ArdB is a bacterial antirestriction protein. The site considered here is a mostly helical surface, rich in aromatic side chains, with a few loop residues contributing.

Target sequence: MANIVTAKIYGPAQKMRFLPYAFAEFYLQAENYVCSFMKKYAVGYDGGCWEYITYENGACAFIAPDGYQLTLPNYFDEPVSAKEAGIIVALYAYSHFCYVAFERGWQRVNETMAERYHTLRDFTETLPPESQSRIFRAID

Starting nanobody: QLQLVESGGGLVQAGGSLRLSCTASGSISIMGWFRQGPGKEREFVAYIMWILGITYYADSVKGRFTISRDNAKNTLYLQMNSLKSEDTAVYYCAAMPKTRPGDYVWGKGTRVTVSS

Computed backbone of the complex, before any changes:
Amino acid sequence: MANIVTAKIYGPAQKMRFLPYAFAEFYLQAENYVCSFMKKYAVGYDGGCWEYITYENGACAFIAPDGYQLTLPNYFDEPVSAKEAGIIVALYAYSHFCYVAFERGWQRVNETMAERYHTLRDFTETLPPESQSRIFRAID
Amino acid sequence: QLQLVESGGGLVQAGGSLRLSCTASGSISIMGWFRQGPGKEREFVAYIMWILGITYYADSVKGRFTISRDNAKNTLYLQMNSLKSEDTAVYYCAAMPKTRPGDYVWGKGTRVTVSS
């Protein structure tokens, strides 16, 4: 099966509901993080219409405006789909804000960021083999 | 199991420099330095996102301290320049394992004493 999970997709109008749910107190910083990440690593990224997604297992991620060539410092350099890009940037963001919460002593937010990361990683393990491989290599 | 071994602490005069090292025994996603001065709470100093190489600093050390990594040696560094007496502390290395965000590992600490 190429895609075994379809959940609820949210458009830009639901941003201020989705981002606080997914990123808690970091919701504004998460938007900035996603923009900065894509500008730096997605070839030709010039903004666009983002969507938000809650997958079947409760995982929270993005859907990028398009597919992109991602070029990362770990030598990952491959095209990814809009959904794959959204999962990759979300995993990086959850890791980052998990550590920021840890450095600030924000235990509840720290636990939420860790949970978001693990839930999204678990979802990624349900994807078709090629998508799963690209995502895990991008975050390796 | 991820383990951290710190080194490089010591006694140094104000205005001097030291370089701290921390070697990790496993895969890291983020790694950084904290410190705890006499009678103070442990505070953040600097961290680096291991894969992306992006660095972050506490305001009190910006411009004086440089965090870096050697990926081949799995080692984190903190170059501390223009040291002040308020930099006196036990410096702790802390790491977030790559596959388990939220499961932090701490080093035992290395003492830095800055004399006037």

At the start, the binder gathered around target H96, Y99 and F102, with its CDR2 loop reaching target Y41 and Y92 and its CDR3 reaching target Y117 and H118. Numbering is sequential along each chain and follows no antibody scheme. All structures and binding effects here were computed, not measured.

## Candidate 1: S29D/P101V

Binder S29 had no steady contact, while P101 rested on target Y117 and made a backbone hydrogen bond to H118. The candidate came out far ahead in the prediction and became the reference. D29 hydrogen-bonded to target S95, and V101 kept proline's contacts while adding target S95 and C98. The added polar bond, the fuller packing or both could explain the gain.

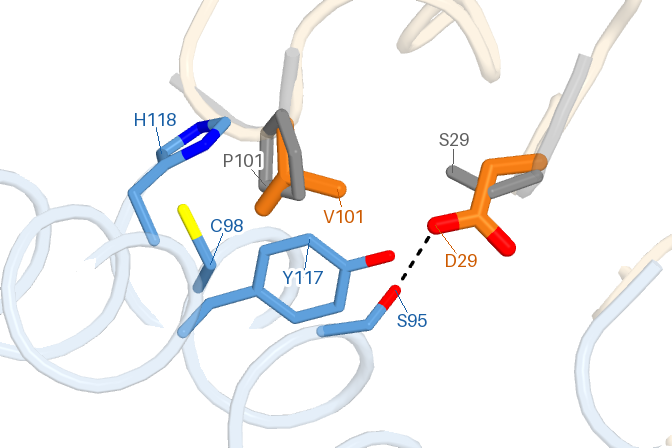
S29D/P101V, with old side chains gray, new ones orange, and target S95, C98, Y117 and H118 blue. Only one of the repeated predictions is pictured each time, with dashes for its possible hydrogen bonds; only those that persist from model to model count as bonds in the text.

## Candidate 2: L52I/G102D

Binder L52 sat among target F37, Y41, P73 and Y92, and G102 grazed target C98, N110 and A114. This pair came out far behind in the prediction, with no reliable pose. Isoleucine's earlier branching may fit the hydrophobic patch poorly, or aspartate may need room that only glycine can spare.

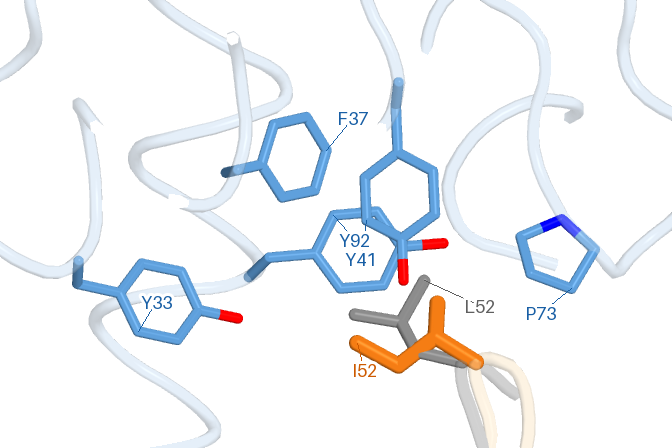
L52I laid onto the reference pose, beside target F37, Y41, P73 and Y92.

## Candidate 3: V101P/Y104F

Binder V101 touched target S95, C98, Y117 and H118. Binder Y104 lay against target Y99 and F102, hydrogen-bonding to N110 and the C98 backbone. The prediction put the candidate far behind and left its placement uncertain. Losing the tyrosine hydroxyl, valine's extra packing or both was the likely cost.

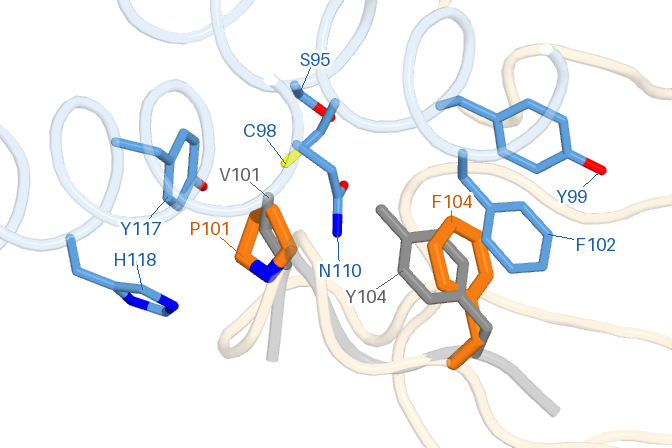
V101P/Y104F with target C98, Y99, F102, N110 and Y117.

## Candidate 4: I30F/M96Q

Binder I30 and M96 both leaned on target Y99, with M96 also meeting S95 and C98. The edits came out far behind in the prediction. Yet F30 added target S95 and H96, and Q96 hydrogen-bonded to S95 while losing C98. Those bonds may not have repaid burying an amide, or the ring may have crowded the site.

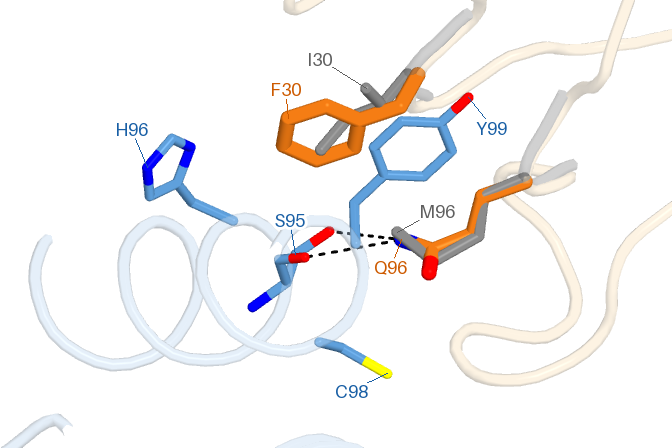
I30F/M96Q with target S95, H96, C98 and Y99.

## Candidate 5: L52Y/I54W

Binder L52 occupied the patch around target F37 and Y92, while I54 only brushed target K40 and Y41. With aromatics at both positions, the design fell far behind in the prediction. No dependable pose emerged, so excess bulk is only a plausible explanation.

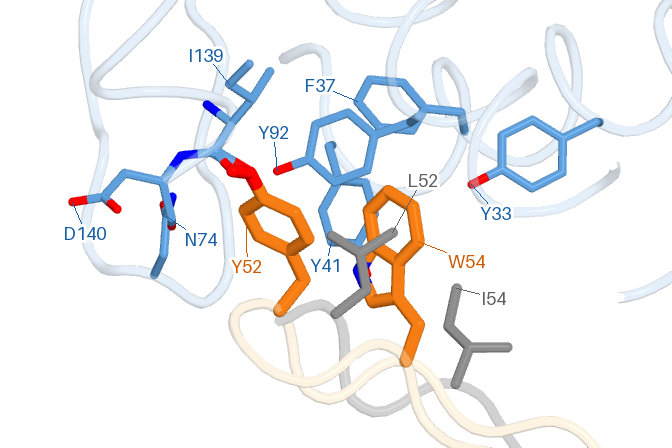
L52Y/I54W with target F37, Y41, N74 and Y92.

## Candidate 6: I30F/M49F

Binder I30 contacted target Y99, and M49 lay against target Y33 and H96. In the prediction, this candidate came out far behind. F30 added target S95 and H96, but F49 shifted to target Y92, and binder Y47 lost its packing on H96. The rigid rings probably disturbed the fit around that histidine.

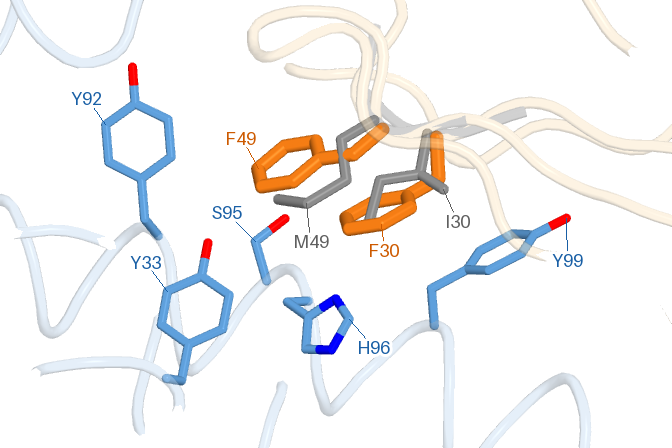
I30F/M49F with target Y33, Y92, H96 and Y99.

## Candidate 7: I54L/Y56L

Binder I54 skimmed target K40 and Y41, and Y56 rested on target H96. The two leucines came out far behind in the prediction. L54 only grazed target K40, L56 only grazed target E103, and binder A94 lost its packing on target F102. Packing was apparently given up with little in return.

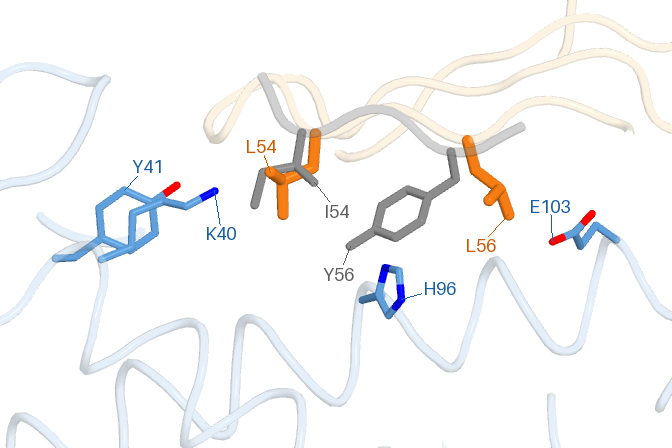
I54L/Y56L with target K40, Y41, H96 and E103.

## Candidate 8: L52G/R100G

Binder L52 nestled against target F37, Y41, P73 and Y92, whereas R100 scarcely reached target H118. The result was far behind in the prediction, without a settled pose. Stripping leucine from its hydrophobic patch seems the likelier cause.

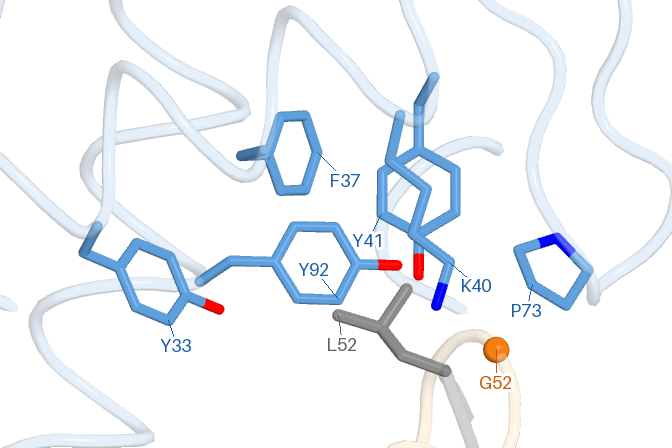
L52G laid onto the reference pose, beside target F37, Y41, P73 and Y92.

## Candidate 9: I30F/V101P

Binder I30 met target Y99, and V101 packed against target S95, C98 and Y117. This combination landed far behind in the prediction and could not be placed reliably. A bulkier residue at 30 and reduced packing at 101 may both have contributed.

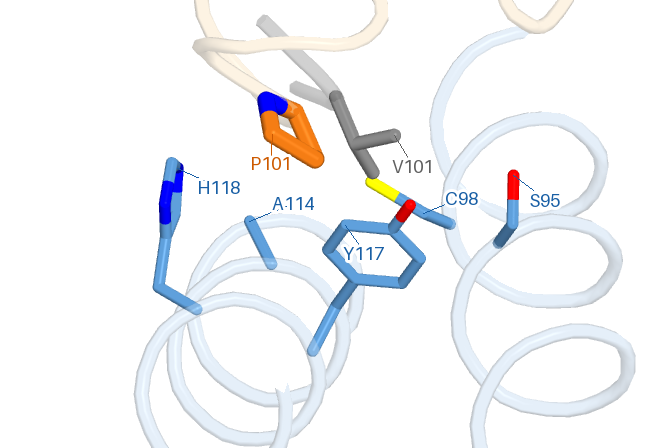
V101P with target S95, C98, Y117 and H118.

## Candidate 10: Y56E/R100G

Binder Y56 lay on target H96, and R100 made slight contact with target H118. The candidate came out ahead in the prediction and became the reference, retaining S29D/P101V. Neither new residue held a steady contact, but binder Y47 gained packing on target V100, and binder I54 on target H96. Neighbors may have settled closer, or the more negative charge may have helped; the contacts do not decide it.

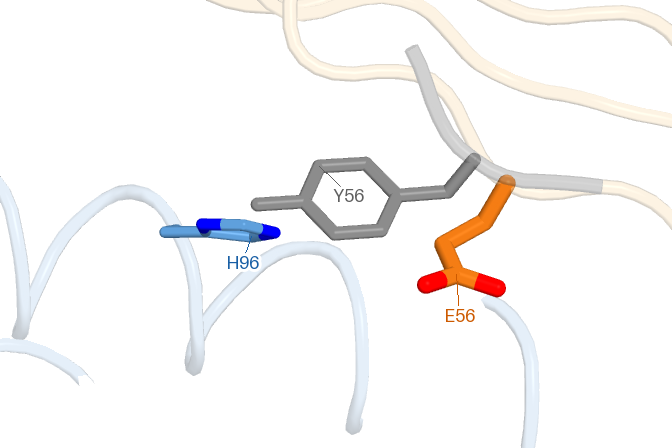
Y56E beside target H96.

## Candidate 11: A95G/G102A

Binder A95 lightly touched target Y99, and G102 lay just within reach of target C98, N110 and A114. These small edits came out far behind the new reference in the prediction, with no trustworthy pose. Even a methyl may be too much at 102, or glycine at 95 may have loosened the base of CDR3.

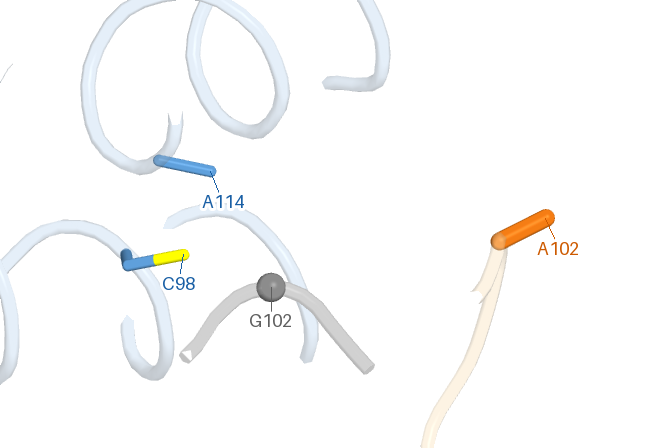
G102A laid onto the reference pose, beside target C98 and A114.

## Candidate 12: I51V/V101H

Binder I51 packed against target N74, Y92 and D140, and V101 against target S95, C98 and Y117. The prediction left this pair far behind, its pose unresolved. Valine may have fallen short at 51, while histidine may have been too large or polar at 101.

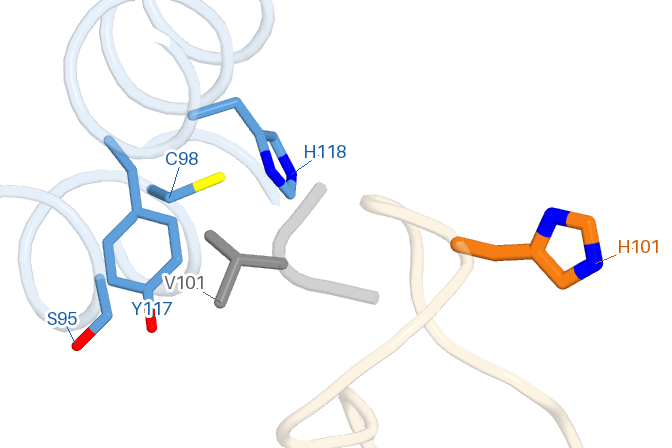
V101H laid onto the reference pose, beside target S95, C98, Y117 and H118.

## Candidate 13: I30G/V101P

Binder I30 now touched target H96 and Y99, and V101 still covered target S95, C98 and Y117. The candidate came out far behind in the prediction. G30 hardly reached Y99, and P101 lost S95 and C98. Binder I51 and Y104 also lost packing on target D140 and Y99, respectively. New contacts elsewhere, including a salt bridge from binder E56 to target R104, apparently could not compensate.

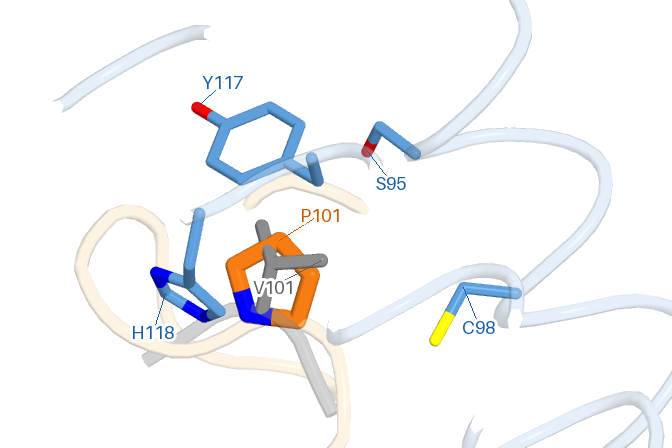
V101P with target S95, C98, Y117 and H118.

## Candidate 14: M49Q/G102V

Binder M49 leaned on target H96, and G102 skirted target C98, N110 and A114. This design finished far behind in the prediction, lacking a clear pose. Added polarity at 49 or crowding at 102 could account for it.

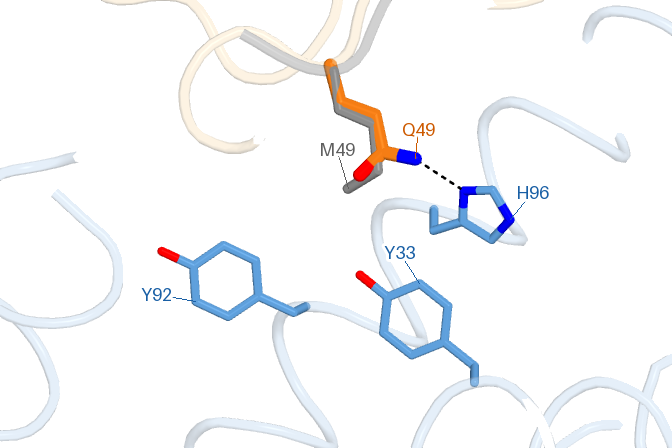
M49Q with target Y33, Y92 and H96.

## Candidate 15: D29K/G32V

Binder D29 hydrogen-bonded to target S95, and G32 made a backbone hydrogen bond to target Y99. Together the edits came out far behind in the prediction, and the pose was uncertain. Lysine probably could not replace aspartate's bond, and valine may have obstructed the close approach to Y99.

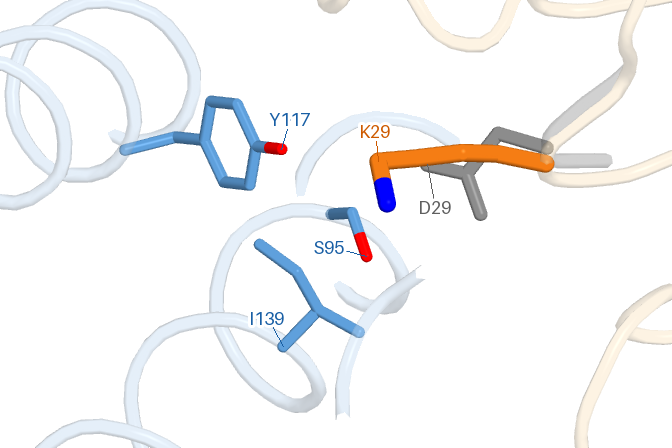
D29K with target S95, Y117 and I139.

## Candidate 16: I54V/Y104Q

Binder I54 now rested on target H96, while Y104 bridged target C98, Y99, F102 and N110. The prediction placed the candidate far behind, with no convincing pose. Glutamine can hydrogen-bond but has no ring to pack, a likely cost, though shortening residue 54 may also have mattered.

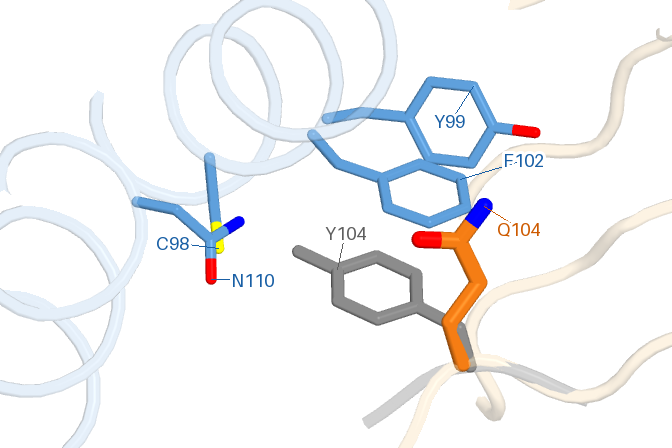
Y104Q laid onto the reference pose, beside target C98, Y99, F102 and N110.

## Candidate 17: L52V/Y104T

Binder L52 engaged target F37, Y41, P73 and Y92, and Y104 engaged target C98, Y99, F102 and N110. The shorter side chains came out far behind in the prediction. No firm pose was found, but both plausibly lacked the reach of the residues they replaced.

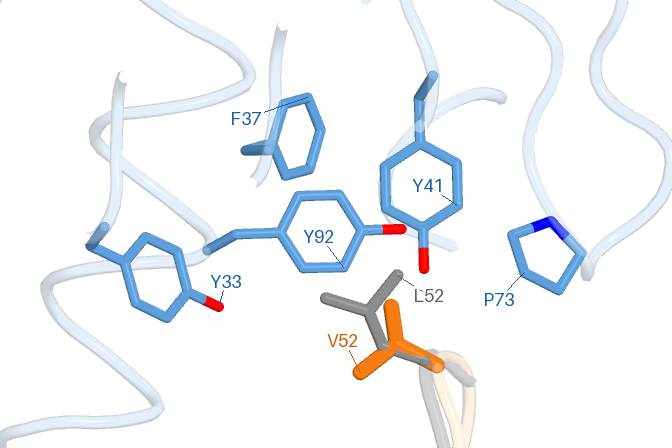
L52V laid onto the reference pose, beside target F37, Y41, P73 and Y92.

## What the predictions favored

The best design was candidate 10, carrying S29D/Y56E/R100G/P101V, and it came out far ahead of the start in the prediction.

Final sequence: QLQLVESGGGLVQAGGSLRLSCTASGSIDIMGWFRQGPGKEREFVAYIMWILGITEYADSVKGRFTISRDNAKNTLYLQMNSLKSEDTAVYYCAAMPKTGVGDYVWGKGTRVTVSS

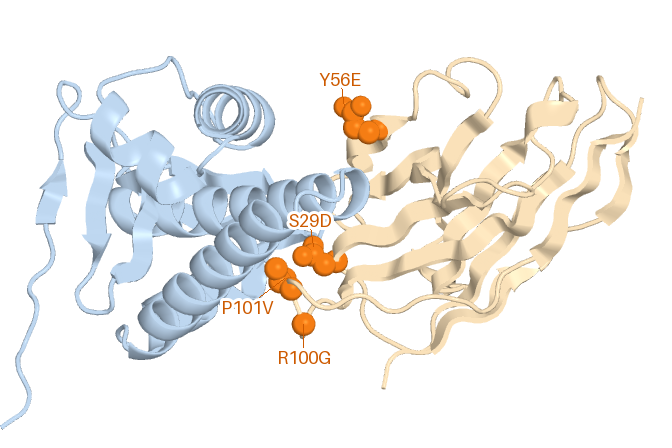
The final complex, with the target pale blue, the binder pale orange and side chains that differ from the start as orange spheres.

Edits always came in pairs, so preferences at single positions remain inferences. The predictions favored close packing around target H96 and Y99, supplied by aliphatic or flexible nonpolar binder residues I30, M49, I54 and M96 together with Y47. Binder F34, A94 and W106 covered target F102. On the CDR2 side, leucine at 52 suited the patch of target F37, Y41, P73 and Y92, with binder I51 alongside.

They also favored a small hydrogen-bond acceptor at binder 29 for target S95, a compact valine at 101, and tyrosine at 104, which combined ring packing with bonds to target C98 and N110. Binder positions 56 and 100 accepted glutamate and glycine together without needing direct contacts.

The changes to avoid, on these predictions, were rings at binder 30 or 49, amides in place of the interface methionines, side chains added at G32 or G102, and the tested replacements of L52, V101 and Y104.